The surface covered by the binder was a largely nonpolar stretch of helix, with arginines toward one end and loops along its edge, on a bacterial response regulator transcription factor. The binder was a 63-residue miniprotein that laid two helices across this patch. All structures and binding effects described here were computed, and none was measured.

Target sequence: MIEGGLPARKRRQGERAAPEHGSLHPGSSRSRTTAAVEGPAPSVRVLLADPQTVVRQGLRRILATDQAIEIVGETGDGRSAVEMAERLQPDVVVMDVALPELNGIDATRWIVERTKRTKVLILTTVTDDMAVRRGLKAGASGYLLKAAEDLDLLKAVKAIARGASSFSPVVSQMLLRGYLGNKGGRSVEDDLALLTDREREVLRHIAEGKVNKEIAAELSISANTVETHRKRIMEKLDLHNTAALVRFAMRKRIVT

Starting binder sequence: SSKNMSKKEKLDKEFQKLVEKFLKKARKNIEKGKPTNSDRHQLEFLAKNFDDPEAKELLELIQ

Folding the sequences together gives this model.
Amino acid sequence: MIEGGLPARKRRQGERAAPEHGSLHPGSSRSRTTAAVEGPAPSVRVLLADPQTVVRQGLRRILATDQAIEIVGETGDGRSAVEMAERLQPDVVVMDVALPELNGIDATRWIVERTKRTKVLILTTVTDDMAVRRGLKAGASGYLLKAAEDLDLLKAVKAIARGASSFSPVVSQMLLRGYLGNKGGRSVEDDLALLTDREREVLRHIAEGKVNKEIAAELSISANTVETHRKRIMEKLDLHNTAALVRFAMRKRIVT
Amino acid sequence: SSKNMSKKEKLDKEFQKLVEKFLKKARKNIEKGKPTNSDRHQLEFLAKNFDDPEAKELLELIQ
């Protein structure tokens, strides 16, 4: 089969000459299609928005150590962050809250509203409960603390680009306490009844902080199928962004 | 090399110069008894993410 049958047709149409392709030939013709199959994965395009020059340049250097990440721009203020996100359409914006000209929470809201695919990762020293809640309500896909001992920016950026969320433990605890104190868990059981068994499994892995690829591996399905399940979960539960999905998943984790 | 340095080497050199300039400013502010919150945060970032020994020293002086 591999050596099957191209040249024989040409002979019939054309009258002619020397025998077909010899059985001995360079292996080059057999390997010509490899480049078409194994193209490089697209890099994650990142915009940095941080007001402190040392921090911003240090973050740039950290991100530059990973070939899967491309820094497409940087800025020190929130208004420029919105304008650059609209123009550059990055995959991820790494956003500090304490930006001049437009604070990072408002900048997050504008970016999420004005772009189709850009995700925002908040990376900041600001840890008060109101800032965390406002940042997530604005649509941030993650909230990390610069001082956290377990901070892994490269992992977080790649995870958020793939549709996961990322939170420092202190932030996760704040979300959990705020959720339990405000509402209780009574509607969770009714909402879970709307989901298929597979969708519940996906939701459980989301609560564990896994990205689409990790969920796909655990469930032996494609990452595209995982994304379809996430979309269906969000539609069924009337959830409008990833932060809302993660908040719901964390509430379910506590109830179950 | 014909260009002196690769793009990565230029980025590293630019960062090193920036850090040196910042550390001089932060030390001066500490010696005047007026370290800022911004200086503290940047020192913490350098100490944690780059293991910078002078940043660690200066943080001890702020305590």

In the starting model, binder Phe15, Phe45 and Phe50 surrounded target Gly58, while binder Leu18, Phe22, Gln42 and Leu46 gathered around target Val54. Polar contacts flanked this core, with binder Asp12 pairing with target Arg61 and binder Ser38 hydrogen bonding to target Gln52. Each variant was compared with the parent sequence, the best design up to that point.

The first variant changed leucine 18 to tyrosine, serine 38 to methionine and phenylalanine 45 to histidine, and came out far behind in the prediction. It could not be placed reliably on the target. Methionine lacked the hydroxyl that had bonded to target Gln52, and histidine probably suited target Val55, Gly58 and Leu59 less well than a nonpolar ring, but no mutation could be singled out.

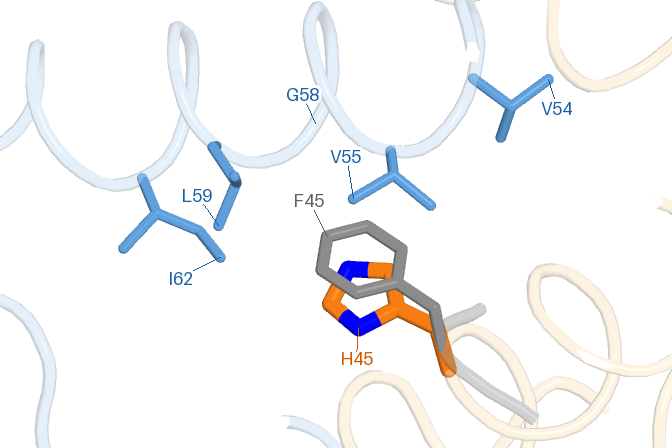
Phenylalanine 45 to histidine, overlaid on the parent pose, with the old side chain in gray, the new in orange and target Val54, Val55, Gly58, Leu59 and Ile62 in blue. Each close-up shows one of several predicted models, with close polar atoms joined by dashes; a bond that most other predictions lack is treated as absent in the text.

Mutating aspartate 12 to proline, lysine 48 to methionine and phenylalanine 50 to methionine was predicted to be harmful. Pro12 gave up the salt bridge to target Arg61 and may also have strained the first helix. In the second helix, Met50 lost contact with the same arginine, whereas Met48 still lay against target Ala147 and Glu149.

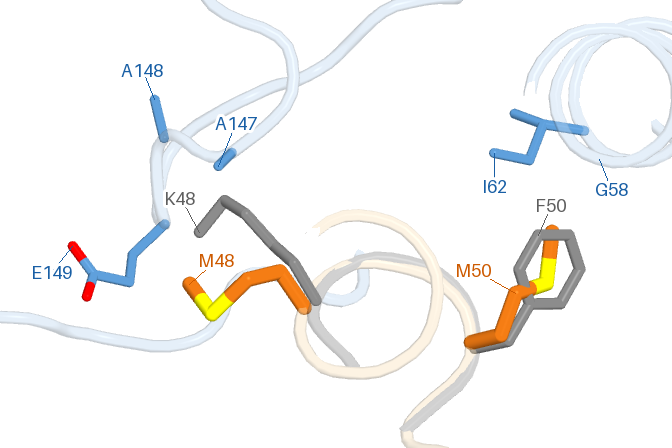
Lysine 48 and phenylalanine 50 to methionine near target Gly58, Ile62, Ala147, Ala148 and Glu149, with the parent overlaid on the new pose.

A variant combining proline 35 to alanine with histidine 41 to glutamine was predicted to bind more tightly and became the parent sequence. Position 35, in a binder loop, made no lasting target contact in either form. On the second helix, His41 had only rested against target Thr125; Gln41 kept that contact and added hydrogen bonds to target Gln52 and Thr125. A flexible amide bridging two target loops was a plausible source of the gain, although the alanine may have contributed.

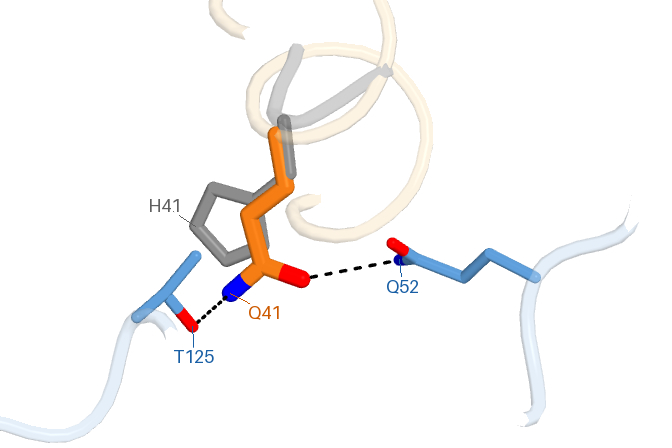
Histidine 41 to glutamine, with target Gln52 and Thr125.

Changing leucine 18 to phenylalanine and lysine 48 to phenylalanine left the prediction about level, and neither was retained. Phe18 touched target Thr53 and Gln57 but no longer Val54. Phe48 stayed on target Ala147 and replaced the parent's salt bridge to target Glu149 with simple packing, which suggested that this charge pair was dispensable.

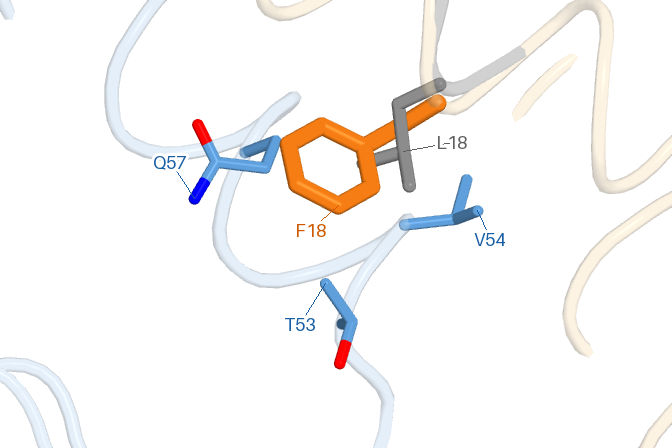
Leucine 18 to phenylalanine, with target Thr53, Val54 and Gln57.

Leucine 11 to methionine with phenylalanine 22 to tyrosine was predicted to be harmless, but was not adopted. Leu11 had touched only target Arg61 in this parent, whereas Met11 also reached target Arg60 and Ala64 as the binder shifted. Tyr22 remained on target Val54. The wider contact brought no evident benefit.

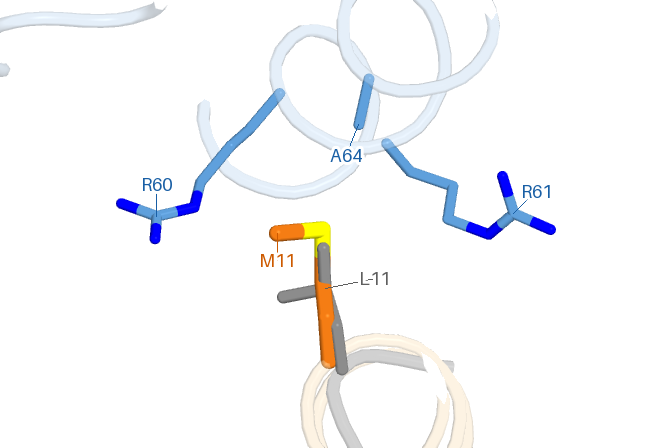
Leucine 11 to methionine, with target Arg60, Arg61 and Ala64.

With phenylalanine 15 to tyrosine and phenylalanine 50 to tryptophan, predicted binding was essentially unchanged, and the parent sequence stood. Tyr15 kept the old ring's contacts and hydrogen bonded to the backbone of target Val54, and binder Lys48 gained a bond to the backbone of target Ala148. Trp50, however, lost target Ile62, so gains and losses may have cancelled.

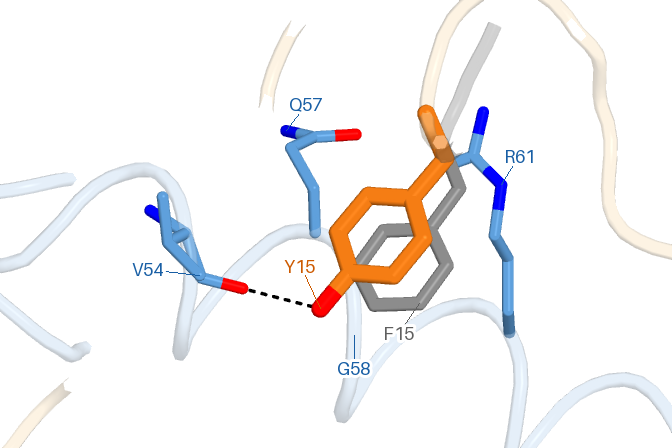
Phenylalanine 15 to tyrosine, with target Val54, Gln57, Gly58 and Arg61.

The combination of aspartate 12 to glutamine, glutamine 42 to leucine and phenylalanine 45 to tyrosine was predicted to be very harmful. No dependable model of the complex emerged. Judged from the parent, it removed the charge facing target Arg61 and the amide beside target Gln52, and brought a hydroxyl toward nonpolar target Val55 and Leu59. Any of these could have been costly.

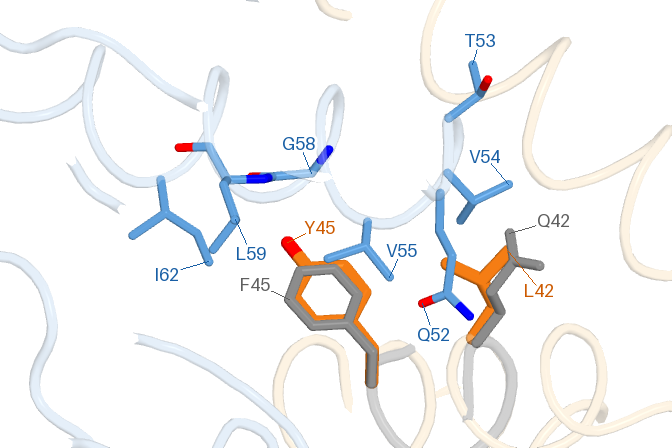
Phenylalanine 45 to tyrosine and glutamine 42 to leucine, overlaid on the parent pose, with target Gln52, Val54, Val55, Gly58 and Leu59.

Aspartate 12 to glutamate together with glutamine 42 to lysine came out far behind in the prediction. Both residues kept their partners, including the salt bridge to target Arg61. The losses lay elsewhere: binder Leu18 and Phe22 left target Val54, and binder Gln41 lost its hydrogen bond to target Gln52. The longer side chains may have disturbed the seating of both helices.

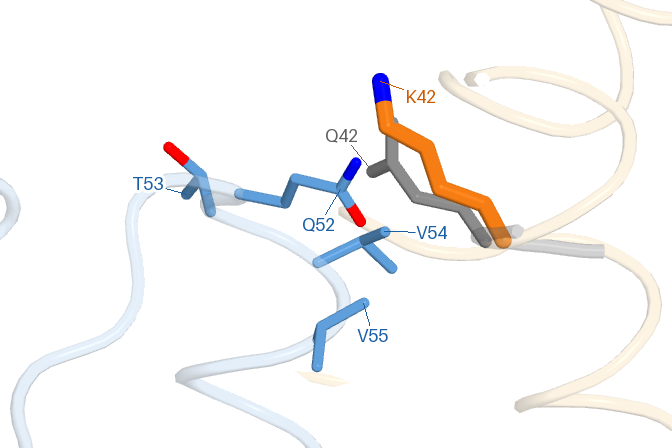
Glutamine 42 to lysine, with target Gln52, Thr53, Val54 and Val55.

A variant carrying aspartate 12 to proline, glutamine 42 to isoleucine and phenylalanine 50 to isoleucine was predicted to bind far more weakly. Its position on the target was uncertain. Losing both an acid and a ring beside target Arg61 was a likely burden, as was placing a branched, nonpolar residue beside target Gln52.

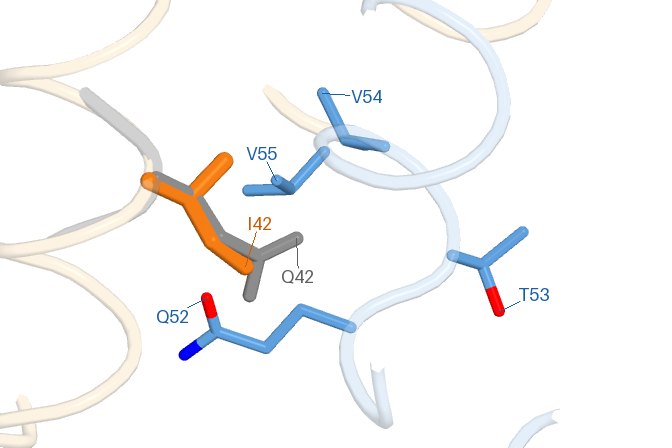
Glutamine 42 to isoleucine, overlaid on the parent pose, with target Gln52, Thr53, Val54 and Val55.

Mutating serine 38 to glutamine, glutamine 42 to glutamate and phenylalanine 45 to histidine put the design far behind in the prediction, with no trustworthy bound arrangement. All three lay along one face of the second helix, which had covered target Gln52, Val54 and Val55. Burying a new charge and a polar ring against those valines was probably unfavorable.

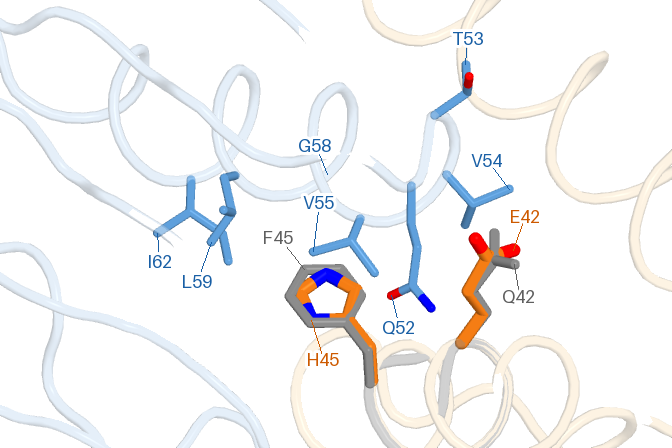
Phenylalanine 45 to histidine and glutamine 42 to glutamate, overlaid on the parent pose, with target Gln52, Val54, Val55, Gly58 and Leu59.

Leucine 11 to valine with isoleucine 30 to valine made no appreciable difference to the prediction, so the parent sequence was kept. The binder shifted, and Val11 touched target Arg60 as well as Arg61, while position 30 formed no stable target contact before or after. Position 11 appeared tolerant of different aliphatic side chains.

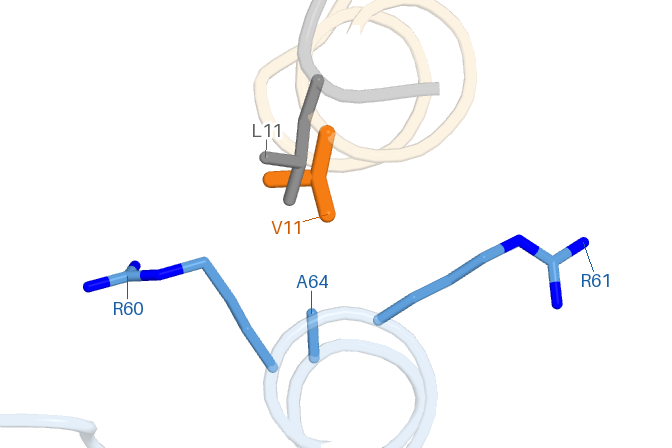
Leucine 11 to valine, with target Arg60, Arg61 and Ala64.

After mutation of phenylalanine 15 to tryptophan and glutamine 42 to arginine, the design was predicted to bind more weakly. Each retained its target neighbors, but binder Asp12 no longer packed against target Arg61, and the hydrogen bond from binder Gln41 to target Gln52 disappeared. That bond had also been lost with Lys42, suggesting that a long cation at position 42 interfered with it.

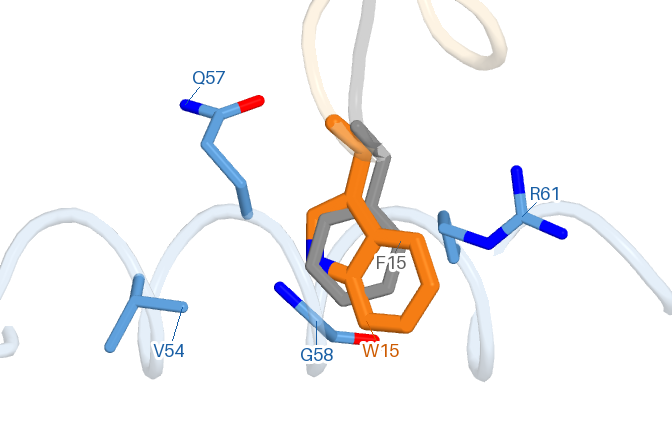
Phenylalanine 15 to tryptophan, with target Val54, Gln57, Gly58 and Arg61.

Phenylalanine 15 to alanine, leucine 46 to isoleucine and asparagine 49 to aspartate were together predicted to be very harmful. The complex could not be modelled with confidence. Alanine presumably left a gap over target Gln57, Gly58 and Arg61. Altered branching against target Val54 at position 46, or a new charge at position 49, which had only grazed target Ile62, Lys146 and Leu151, may have added to the loss.

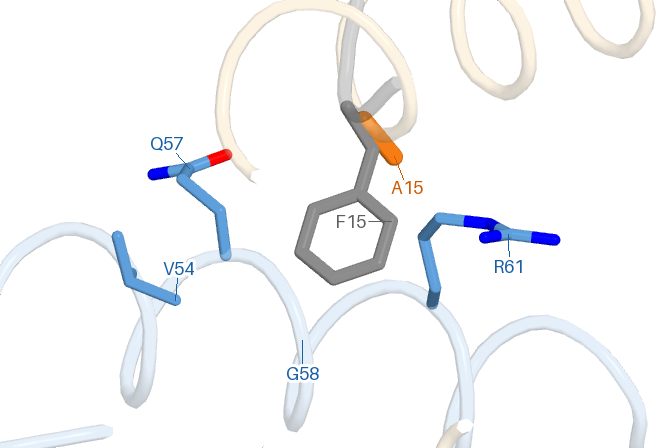
Phenylalanine 15 to alanine, overlaid on the parent pose, with target Val54, Gln57, Gly58 and Arg61.

Changing asparagine 4 to glycine, lysine 8 to valine and leucine 11 to valine was predicted to be helpful, and this variant became the parent sequence. All three lay early in the first helix. Val11 reached target Arg60 and Ala64 in addition to Arg61, Val8 newly brushed target Ala64, and position 4 still had no persistent contact. Because Val11 had brought no gain alongside Val30, the benefit probably involved position 4 or 8, though their contacts did little to explain it.

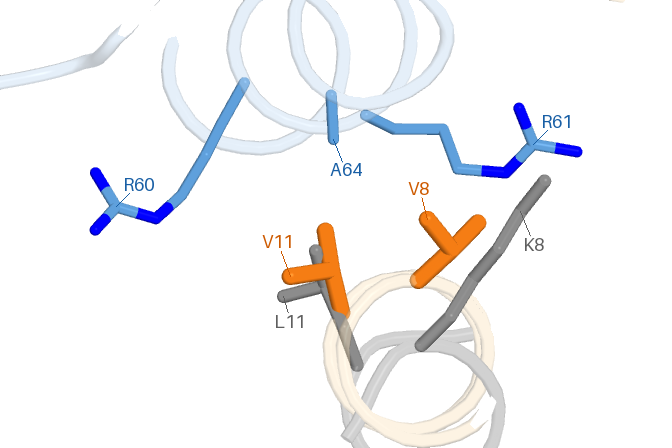
Leucine 11 and lysine 8 to valine, with target Arg60, Arg61 and Ala64.

Phenylalanine 22 to leucine with lysine 48 to glutamine came out behind in the prediction. Leu22 still met target Val54, and Gln48 extended from target Ala147 to Ala148 and Glu149. However, binder Gln41 lost its hydrogen bond to target Gln52, and binder Gln42 lost one to the backbone of target Val54. These indirect losses may have outweighed the added packing.

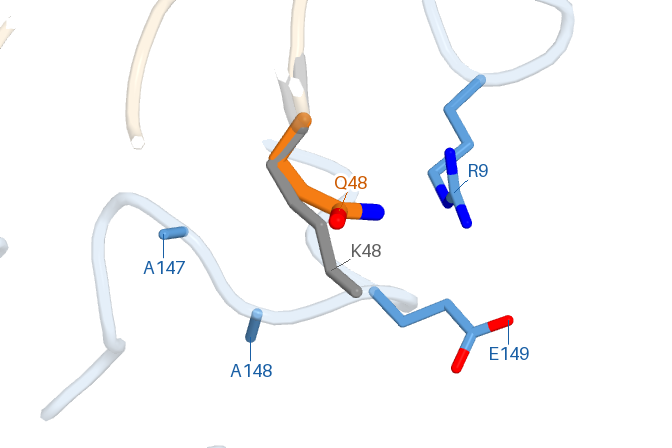
Lysine 48 to glutamine near target Arg9, Ala147, Ala148 and Glu149, with the parent overlaid on the new pose.

The best design therefore carried asparagine 4 to glycine, lysine 8 to valine, leucine 11 to valine, proline 35 to alanine and histidine 41 to glutamine. It came out far ahead of the starting sequence in the prediction, with a confidently modelled interface.

Final binder sequence: SSKGMSKVEKVDKEFQKLVEKFLKKARKNIEKGKATNSDRQQLEFLAKNFDDPEAKELLELIQ

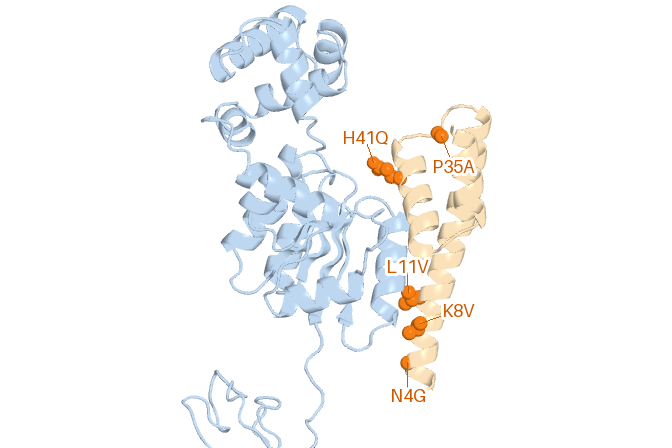
The final complex, with the target in pale blue, the binder in pale orange and side chains that differ from the start as orange spheres.

Overall, the predictions favored aromatic rings at binder positions 15, 45 and 50 around target Gly58, whose lack of a side chain probably let them approach closely, and nonpolar residues at 18, 22 and 46 over target Thr53 and Val54. Around this core they favored Asp12 against target Arg61, and the neutral polar residues Ser38, Gln41 and Gln42 near target Gln52, with Gln41 also bonding to target Thr125. Valines at binder positions 8 and 11 were favored in company with Gly4, while positions 11 and 48 accepted some variety, as did aromatic exchanges at 15, 22 and 50. The predictions argued against proline at 12, a more polar ring at 45, loss of the ring at 15, 22 or 50, and charged or aliphatic replacements for Gln42. Since no mutation was tested alone, each of these preferences remained an inference from combined changes.